# Side-chain requirements of an antibody interface with an MmcQ/YjbR family protein

The target was an MmcQ/YjbR family DNA-binding protein from Actinocatenispora. Its binding site combined loops rich in acidic residues with nonpolar patches on neighbouring strands and helices. The binder was an antibody Fv, whose chains are called VH and VL, and numbering runs sequentially along each chain rather than by an antibody scheme.

Target sequence: MAGATFEQVRGIALGLPGAEEVSTWGTETVFQVGGKMFAVAAPDEPHATVKSTPDEQASLVARDPDTYAVAPTTGRFGWVRVELARVDPAALRALLVAAWRAAAPRRLTTGYDTEPT

Starting design: VH: QVQLVQSGAEVKKPGASVKVSCKASGYTFTSSIMHWVRQAPGQGLEWMGRINPRNQITKYAPRLQDRVTMTRDTSTSTVYMELSSLRSEDTAVYYCARNERFIRNMAYWGQGTTVTVSS VL: DVVMTQSPLSLPVTLGQPASISCKSSQSVLFAGLFNRLNWFQQRPGQSPRRLIYEASLRSSGVPDRFSGSGSGTDFTLKISRVEAEDVGVYYCMQDFQYPYTFGQGTRLEIK

This is the structural model for those sequences.
Amino acid sequence: MAGATFEQVRGIALGLPGAEEVSTWGTETVFQVGGKMFAVAAPDEPHATVKSTPDEQASLVARDPDTYAVAPTTGRFGWVRVELARVDPAALRALLVAAWRAAAPRRLTTGYDTEPT
Amino acid sequence: QVQLVQSGAEVKKPGASVKVSCKASGYTFTSSIMHWVRQAPGQGLEWMGRINPRNQITKYAPRLQDRVTMTRDTSTSTVYMELSSLRSEDTAVYYCARNERFIRNMAYWGQGTTVTVSS
Amino acid sequence: DVVMTQSPLSLPVTLGQPASISCKSSQSVLFAGLFNRLNWFQQRPGQSPRRLIYEASLRSSGVPDRFSGSGSGTDFTLKISRVEAEDVGVYYCMQDFQYPYTFGQGTRLEIK
Repeated sequence: MAGATFEQVRGIALGLPGAEEVSTWGTETVFQVGGKMFAVAAPDEPHATVKSTPDEQASLVARDPDTYAVAPTTGRFGWVRVELARVDPAALRALLVAAWRAAAPRRLTTGYDTEPT
Repeated sequence: QVQLVQSGAEVKKPGASVKVSCKASGYTFTSSIMHWVRQAPGQGLEWMGRINPRNQITKYAPRLQDRVTMTRDTSTSTVYMELSSLRSEDTAVYYCARNERFIRNMAYWGQGTTVTVSS
Repeated sequence: DVVMTQSPLSLPVTLGQPASISCKSSQSVLFAGLFNRLNWFQQRPGQSPRRLIYEASLRSSGVPDRFSGSGSGTDFTLKISRVEAEDVGVYYCMQDFQYPYTFGQGTRLEIK
């Protein structure tokens, strides 16, 4: 199982309706929709930080603690830190779609929900 | 146990180059950023740059970027820092330092390598 | 470059008493309105530096709870609630908000 790259994170995130990247925040890229952040990554960083829920975070960490960790600072809100070298690309996509859905206005998520989860 | 073991002390003349090695063990080498930080005698810490060993993307401090090169060898889990066109002001202890998993910044530090530049 | 300014530069303390070190950055190091890109390191005499605090307030594993970090944006503080003999050394703040990463000048903590 190959890992993933920053370009895969970026490609998936920017492919989601209304998603945009913001690079004015220091050394990392913020992916947001409707002004709400759902992921953080950078080409020179080994991890992405992805919005999730406390329940999903706990499940991911319990199942694969070598790939997933509680995010520093935002972990109390369910954000997860993902090791890109180890993550399954399909799992990464599912995480990013779920993060976007949690942040996006309902109008955008309604149109997107015709795709399988 | 994480260990970062650096190469031994170097004495160099002005204008020469030095290449310091930092051998990592105890973790997956390609999953952690490696930094280089130097400390001139009696002085504070100066960040020199960093390398991501998985993709070899480097970032260098601008005042050193014309003279510093960081590379790695995944087969030996070793990072190298090369500093060229040495001056007496480059006399310092050179540290490698790595991030721990999932957390930014320099959690684990090598023992330091003294580089002395004198005529 | 982001300039990190520490005060005091020299800090004599009586054993068992509290100590406080200030670090101020020349610009905000608050990433995305949430993450303070600020770290604290300790360097004991003759040793390599050791990370104490990351993201302004999170203690590294194995660091005693008498060490705490606080602050946001441009103003940060490292506190030691009760100084012990092993705390002698130089303390550095560092920002990792933007390249190049930069350290404060250091604060030398000494037992009175």

All structures and effects on binding were computed, and none was tested by experiment. Each step made one replacement in the reference, meaning the best design up to that point, and the variant was ranked against it.

## The VH loops

Step 1 introduced VH I33V in CDR-H1, where isoleucine rested against P46 in a target loop. Predicted affinity rose, and the variant became the reference. Valine kept the proline contact while being shorter by a methylene group. The smaller branched side chain may have fitted more comfortably, although the contacts alone did not explain the gain.

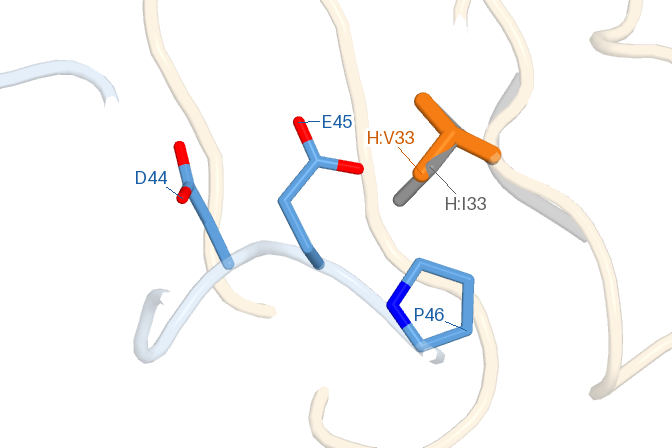
VH I33V is shown with the old side chain in gray, the new one in orange, and target D44, E45 and P46 in blue. Only one of the repeated predictions is pictured each time, with dashes for its possible hydrogen bonds; a bond that most other predictions lack is treated as absent in the text.

In step 2, VH I57A shortened a CDR-H2 side chain that lay against target P43 and D44. By the model, this variant was far less likely to bind, and I57 was retained. No reliable binding pose emerged. Alanine was probably too short to cover this stretch of loop as isoleucine had.

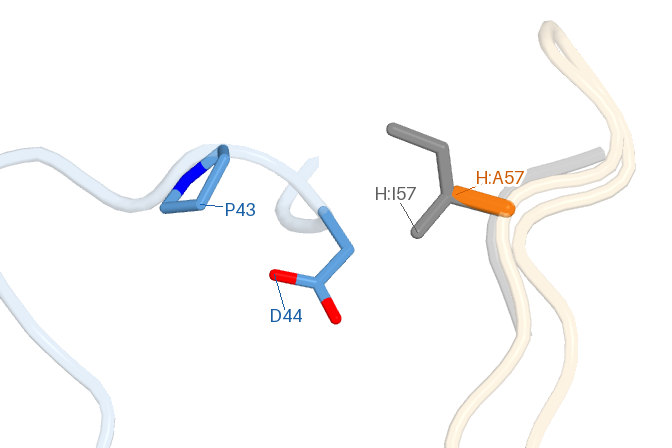
VH I57A is shown beside target P43 and D44.

Step 3 made the replacement VH F102G in CDR-H3. The phenylalanine had nestled among target H47, T67, Y68, A69, R81 and E83, with its backbone hydrogen-bonded to H47 and R81. The modelled interaction became much weaker, so the reference stood. The variant could not be placed on the target with confidence. Glycine removed a closely fitted ring and may also have loosened the backbone that presented the hydrogen bonds.

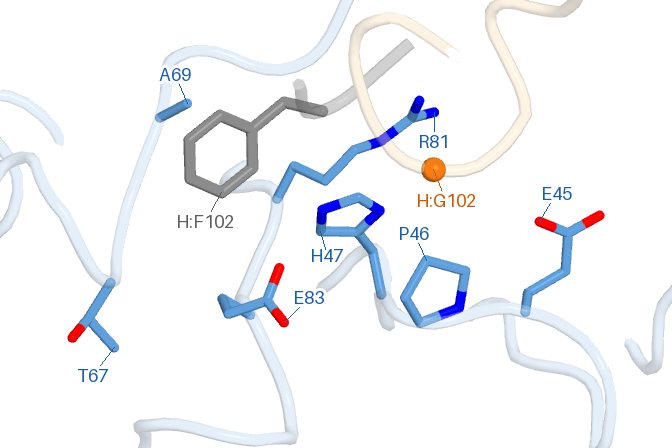
VH F102G is overlaid on the reference pose, among target residues including H47, T67, A69, R81 and E83.

Step 4, VH N105S, altered a CDR-H3 asparagine that had no persistent contact with the target. The modelled interaction grew stronger, and the replacement was carried forward with VH I33V. Serine made no lasting contact either, but VH N52 now lay against target D44 and VH R104 against target T27 and E45, while VH F102 lost its backbone hydrogen bond to target H47. The benefit therefore seemed indirect, perhaps because a smaller residue let the loop settle differently.

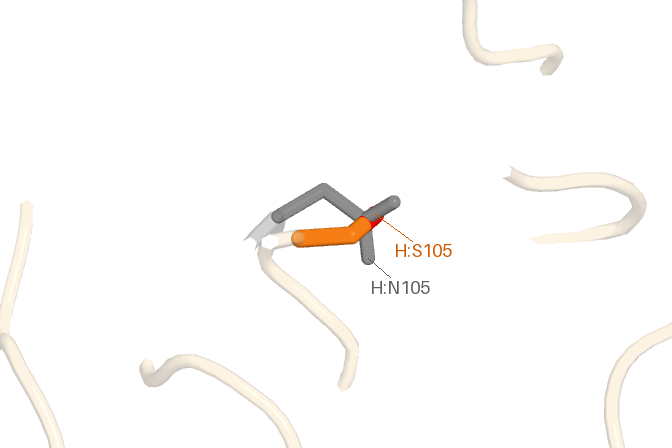
VH N105S is shown with no target residue near enough to be drawn.

## Contacts near the target helices

In step 5, VL Y54F removed the hydroxyl from a framework tyrosine that leaned on target P72. Predicted affinity was essentially unchanged, and the reference kept its tyrosine. Phenylalanine met the same proline, suggesting that the ring supplied the contact and the hydroxyl added little.

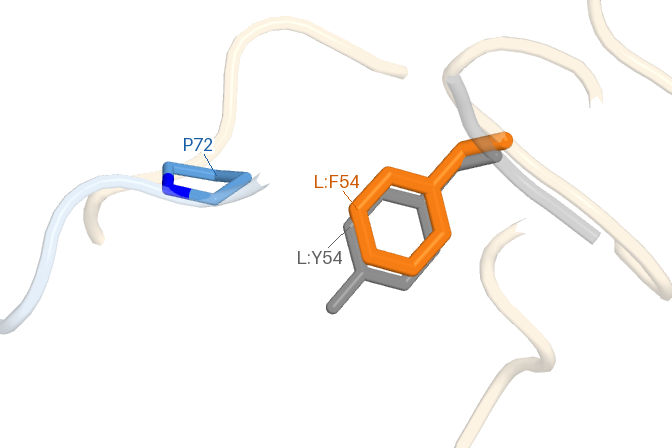
VL Y54F is shown next to target P72.

Step 6 tested VH R54Y in CDR-H2, where arginine hydrogen-bonded to the backbone of target A4 and touched target A85. Predicted affinity fell, and the replacement was set aside. Tyrosine preserved both interactions, so the local contacts did not account for the decline. Farther away, VH R104 exchanged packing against target T27 for E28, and VL L58 lost touch with target P72. Arginine's charge or flexibility may have suited this acidic site better.

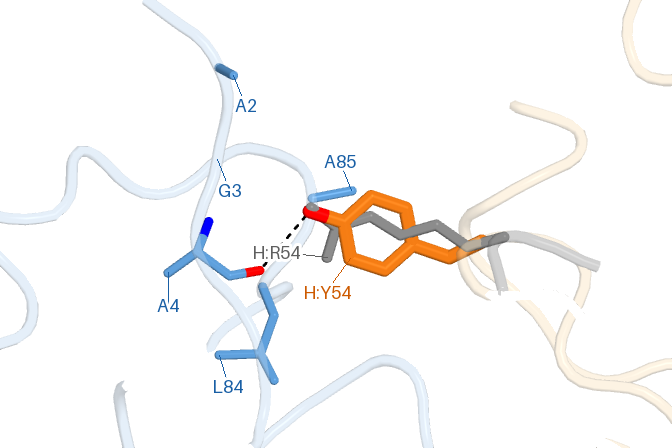
VH R54Y is shown with target A2, G3, A4, L84 and A85.

## CDR-H3 and the target strands

Step 7 introduced VH R101Y. The arginine formed salt bridges with target D66 and E83, and also lay against D66 and hydrogen-bonded to its backbone, although the like charge of target R86 was nearby. The model rated the variant much less likely to bind, and arginine stayed. No dependable pose was obtained. A neutral ring could not form the salt bridges, whose value presumably outweighed any repulsion from target R86.

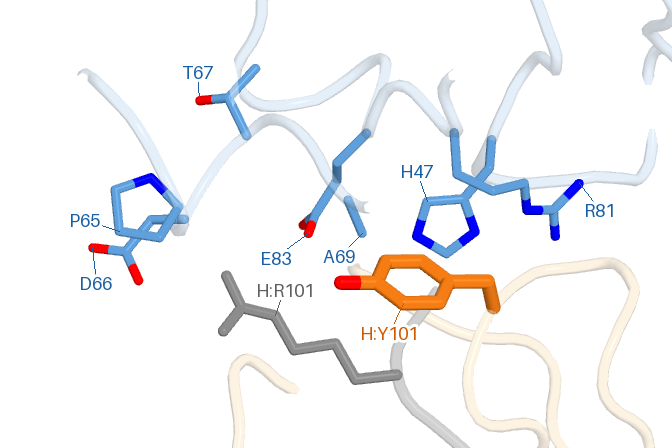
VH R101Y is superimposed on the reference pose near target residues including D66, T67, R81 and E83.

In step 8, VH F102Y added a hydroxyl to the ring that, in the current reference, contacted target H47, T67, Y68, A69 and R81. The residue's backbone also hydrogen-bonded to R81. Predicted affinity dropped steeply, leaving the reference unchanged. The model found no convincing arrangement of the complex. Together with the glycine result, this suggested a snug pocket that needed filling but had no room or suitable partner for a polar tip.

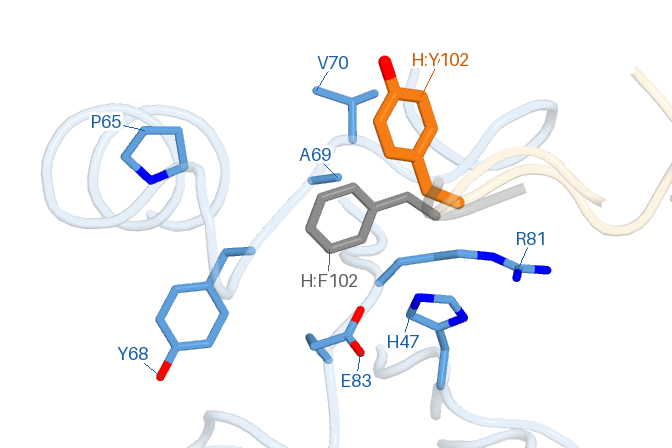
VH F102Y is shown among target residues including H47, Y68, A69, V70 and R81.

## Around the acidic target loops

Step 9 placed VL F31L in CDR-L1, where phenylalanine covered target W25, E28, V30 and V40. The modelled interaction weakened, and leucine was not adopted. Of that patch, it reached only E28. VL F97 gained contact with target G26, but VL A32 parted from target W25, VH N52 from target D44, and VH R104 no longer packed against target T27. Hydrophobicity alone appeared insufficient without the breadth of a phenyl ring.

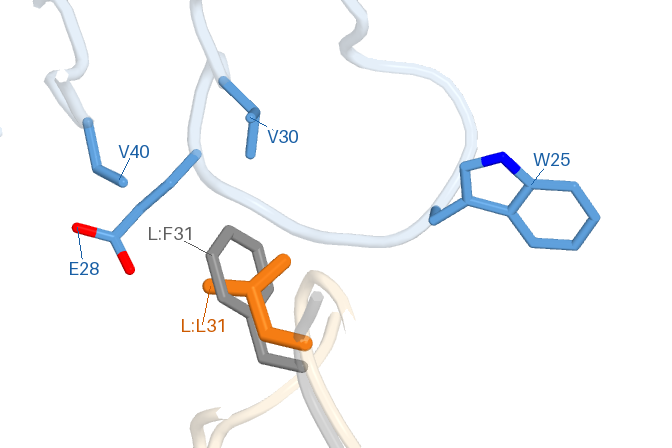
VL F31L is shown against target W25, E28, V30 and V40.

Step 10, VL Y101V, changed a CDR-L3 tyrosine that only grazed target T27. There was a large fall in predicted affinity, and tyrosine was kept. Valine had no stable target contact. VH R50 gained a salt bridge to target D44, but VH R101 lost its bridge to target D66, and VL F35 lost contact with target T73. These scattered changes suggested that the tyrosine mainly supported the arrangement of the binding loops.

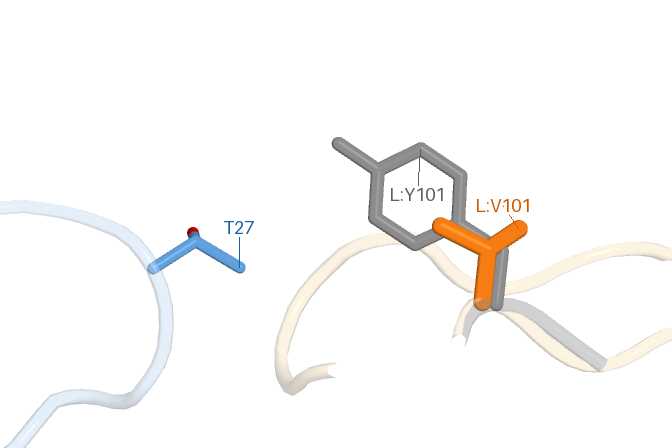
VL Y101V is shown near target T27.

In step 11, VL F31H put an imidazole in place of the phenyl ring lying on target W25, E28, V30 and V40. Binding became less likely according to the model, so the reference held. Histidine merely brushed target E28, V30 and V40. In addition, VH R104 lost its salt bridge to target E28, and VH F102 its packing against target R81. Read alongside leucine, the smaller and more polar ring implied that this patch preferred a side chain both broad and nonpolar.

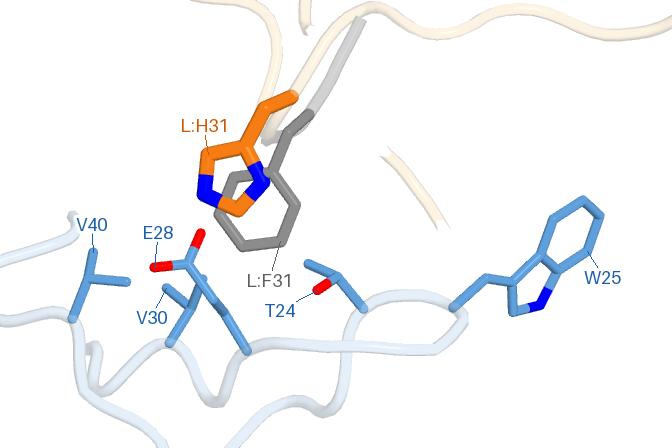
VL F31H is shown with target T24, W25, E28, V30 and V40.

Step 12 examined VH R50H in CDR-H2. Arginine had hydrogen-bonded to the backbone of target D44 and paired with the charge of target E45. The modelled interaction was far weaker, and the variant was discarded. Histidine held no steady contact, and the binder shifted on the target. VH R104 lost a hydrogen bond to target T27 and its salt bridge to target E45, while VL A32 left target W25. Being shorter and mostly uncharged, histidine probably could not anchor the acidic loop.

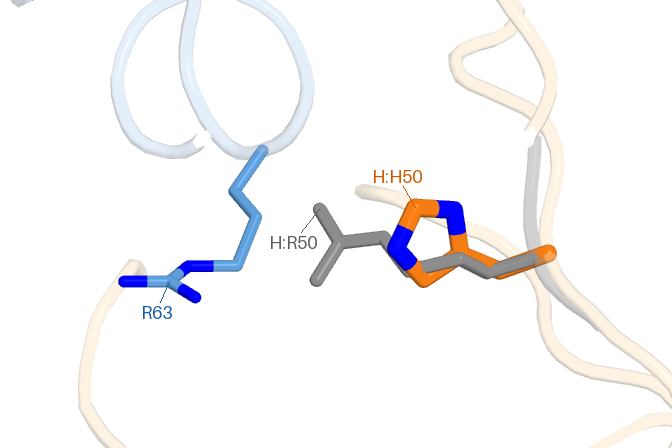
VH R50H is shown near target R63, with the reference binder laid onto the variant's pose.

Step 13 made the replacement VH R101H, at the arginine that bridged target D66 and E83 and bonded to the D66 backbone. Predicted affinity fell sharply, and the reference was retained. As with tyrosine, no trustworthy pose resulted. Both rings can form hydrogen bonds, so the missing features were most likely arginine's reach and sustained positive charge.

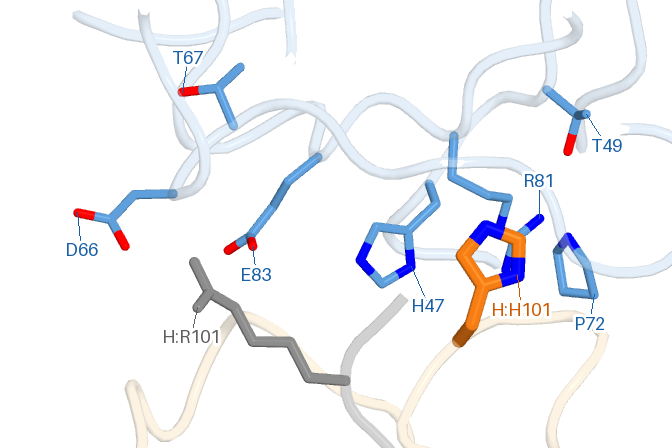
VH R101H is overlaid on the reference pose among target residues including H47, D66, R81 and E83.

## CDR-L1, CDR-L3 and CDR-H1

In step 14, VL F35I replaced a CDR-L1 phenylalanine that touched target M37, T73 and T74. The model judged the variant more likely to bind, and it became the reference. Isoleucine contacted only target T74, and VH R101 ceased to pack against target D66, though their salt bridge remained. These losses did not explain the improvement. A compact branched side chain may simply have been easier to accommodate beside the helix.

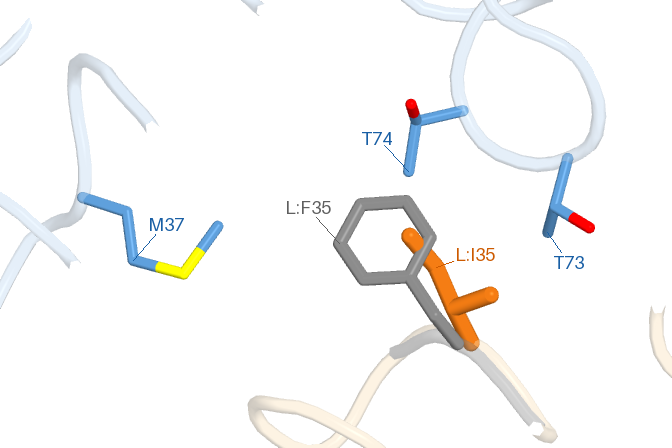
VL F35I is shown beside target M37, T73 and T74.

Step 15 introduced VL Y101R at the tyrosine that skimmed target T27. The modelled interaction became weaker, and the replacement was not kept. Arginine made only glancing contact with target T27 and E45. VH R50 gained packing and a salt bridge with target D44, and VH R101 again lay against target D66. However, VH N52, F102 and R104 lost packing against target D44, H47 and E45, respectively. As with valine, the rearrangement pointed to a supporting role for the tyrosine ring.

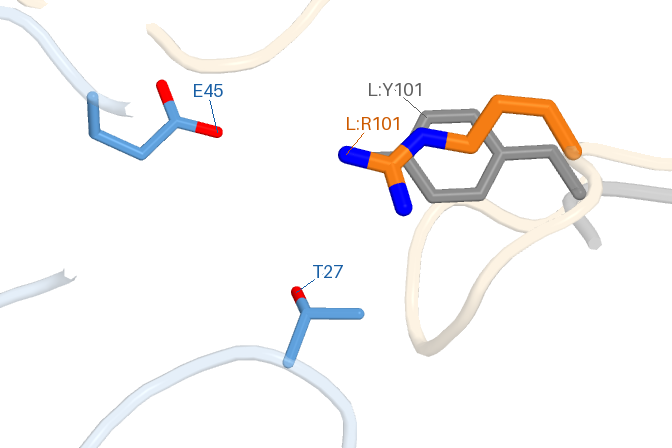
VL Y101R is shown with target T27 and E45.

Step 16, VH S32F, enlarged a CDR-H1 serine in marginal contact with target P46. Predicted affinity declined, and serine remained. Phenylalanine found no steady partner on the target. The contacts offered little explanation, though the added bulk may have disturbed the loop.

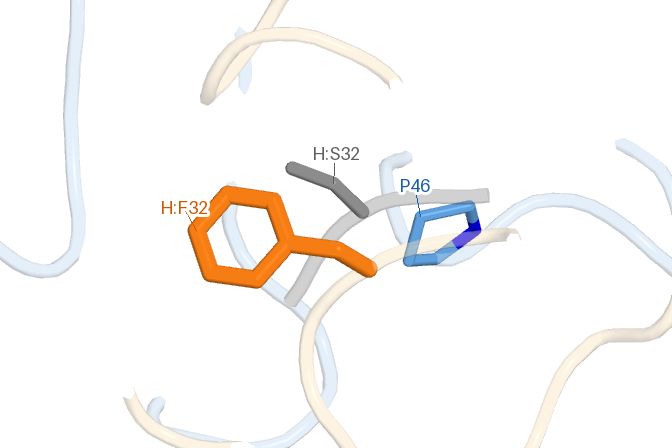
VH S32F is shown near target P46.

## The interface as a whole

The best design combined VH I33V+N105S with VL F35I. Its predicted affinity was far higher than that of the starting design, and its interface was modelled with confidence.

Final design: VH: QVQLVQSGAEVKKPGASVKVSCKASGYTFTSSVMHWVRQAPGQGLEWMGRINPRNQITKYAPRLQDRVTMTRDTSTSTVYMELSSLRSEDTAVYYCARNERFIRSMAYWGQGTTVTVSS VL: DVVMTQSPLSLPVTLGQPASISCKSSQSVLFAGLINRLNWFQQRPGQSPRRLIYEASLRSSGVPDRFSGSGSGTDFTLKISRVEAEDVGVYYCMQDFQYPYTFGQGTRLEIK

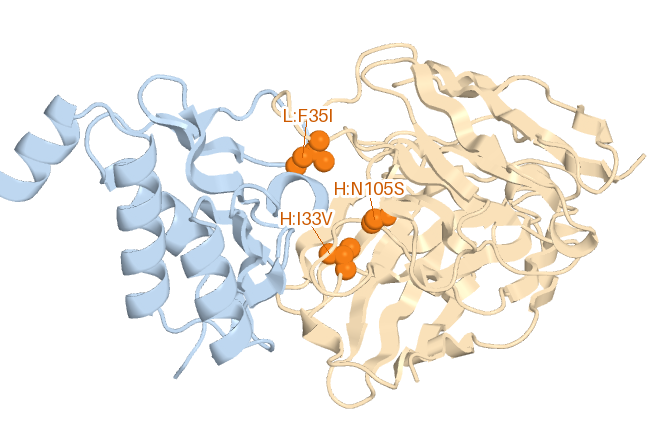
The final complex is shown with the target in pale blue, the binder in pale orange, and the side chains that differ from the start as orange spheres.

The predictions favoured long, positively charged side chains opposite the target's acids, with VH R50 facing E45 and VH R101 facing D66 and E83. Arginine was also preferred to tyrosine at VH 54. VH R104 and VL R37 supplied further salt bridges, but neither was varied. Packing depended on phenylalanine at VH 102 beside target H47 and A69, phenylalanine at VL 31 over target W25, V30 and V40, and isoleucine at VH 57 against target P43 and D44. Tyrosine was favoured at VL 101 despite its minimal contact, whereas VL 54 accepted tyrosine or phenylalanine.

The predicted gains came from modestly smaller side chains: valine at VH 33, serine at VH 105 and isoleucine at VL 35. The model disfavoured exchanging the anchoring arginines for rings, cutting back the main hydrophobic contacts or making them more polar, and adding bulk at VH 32.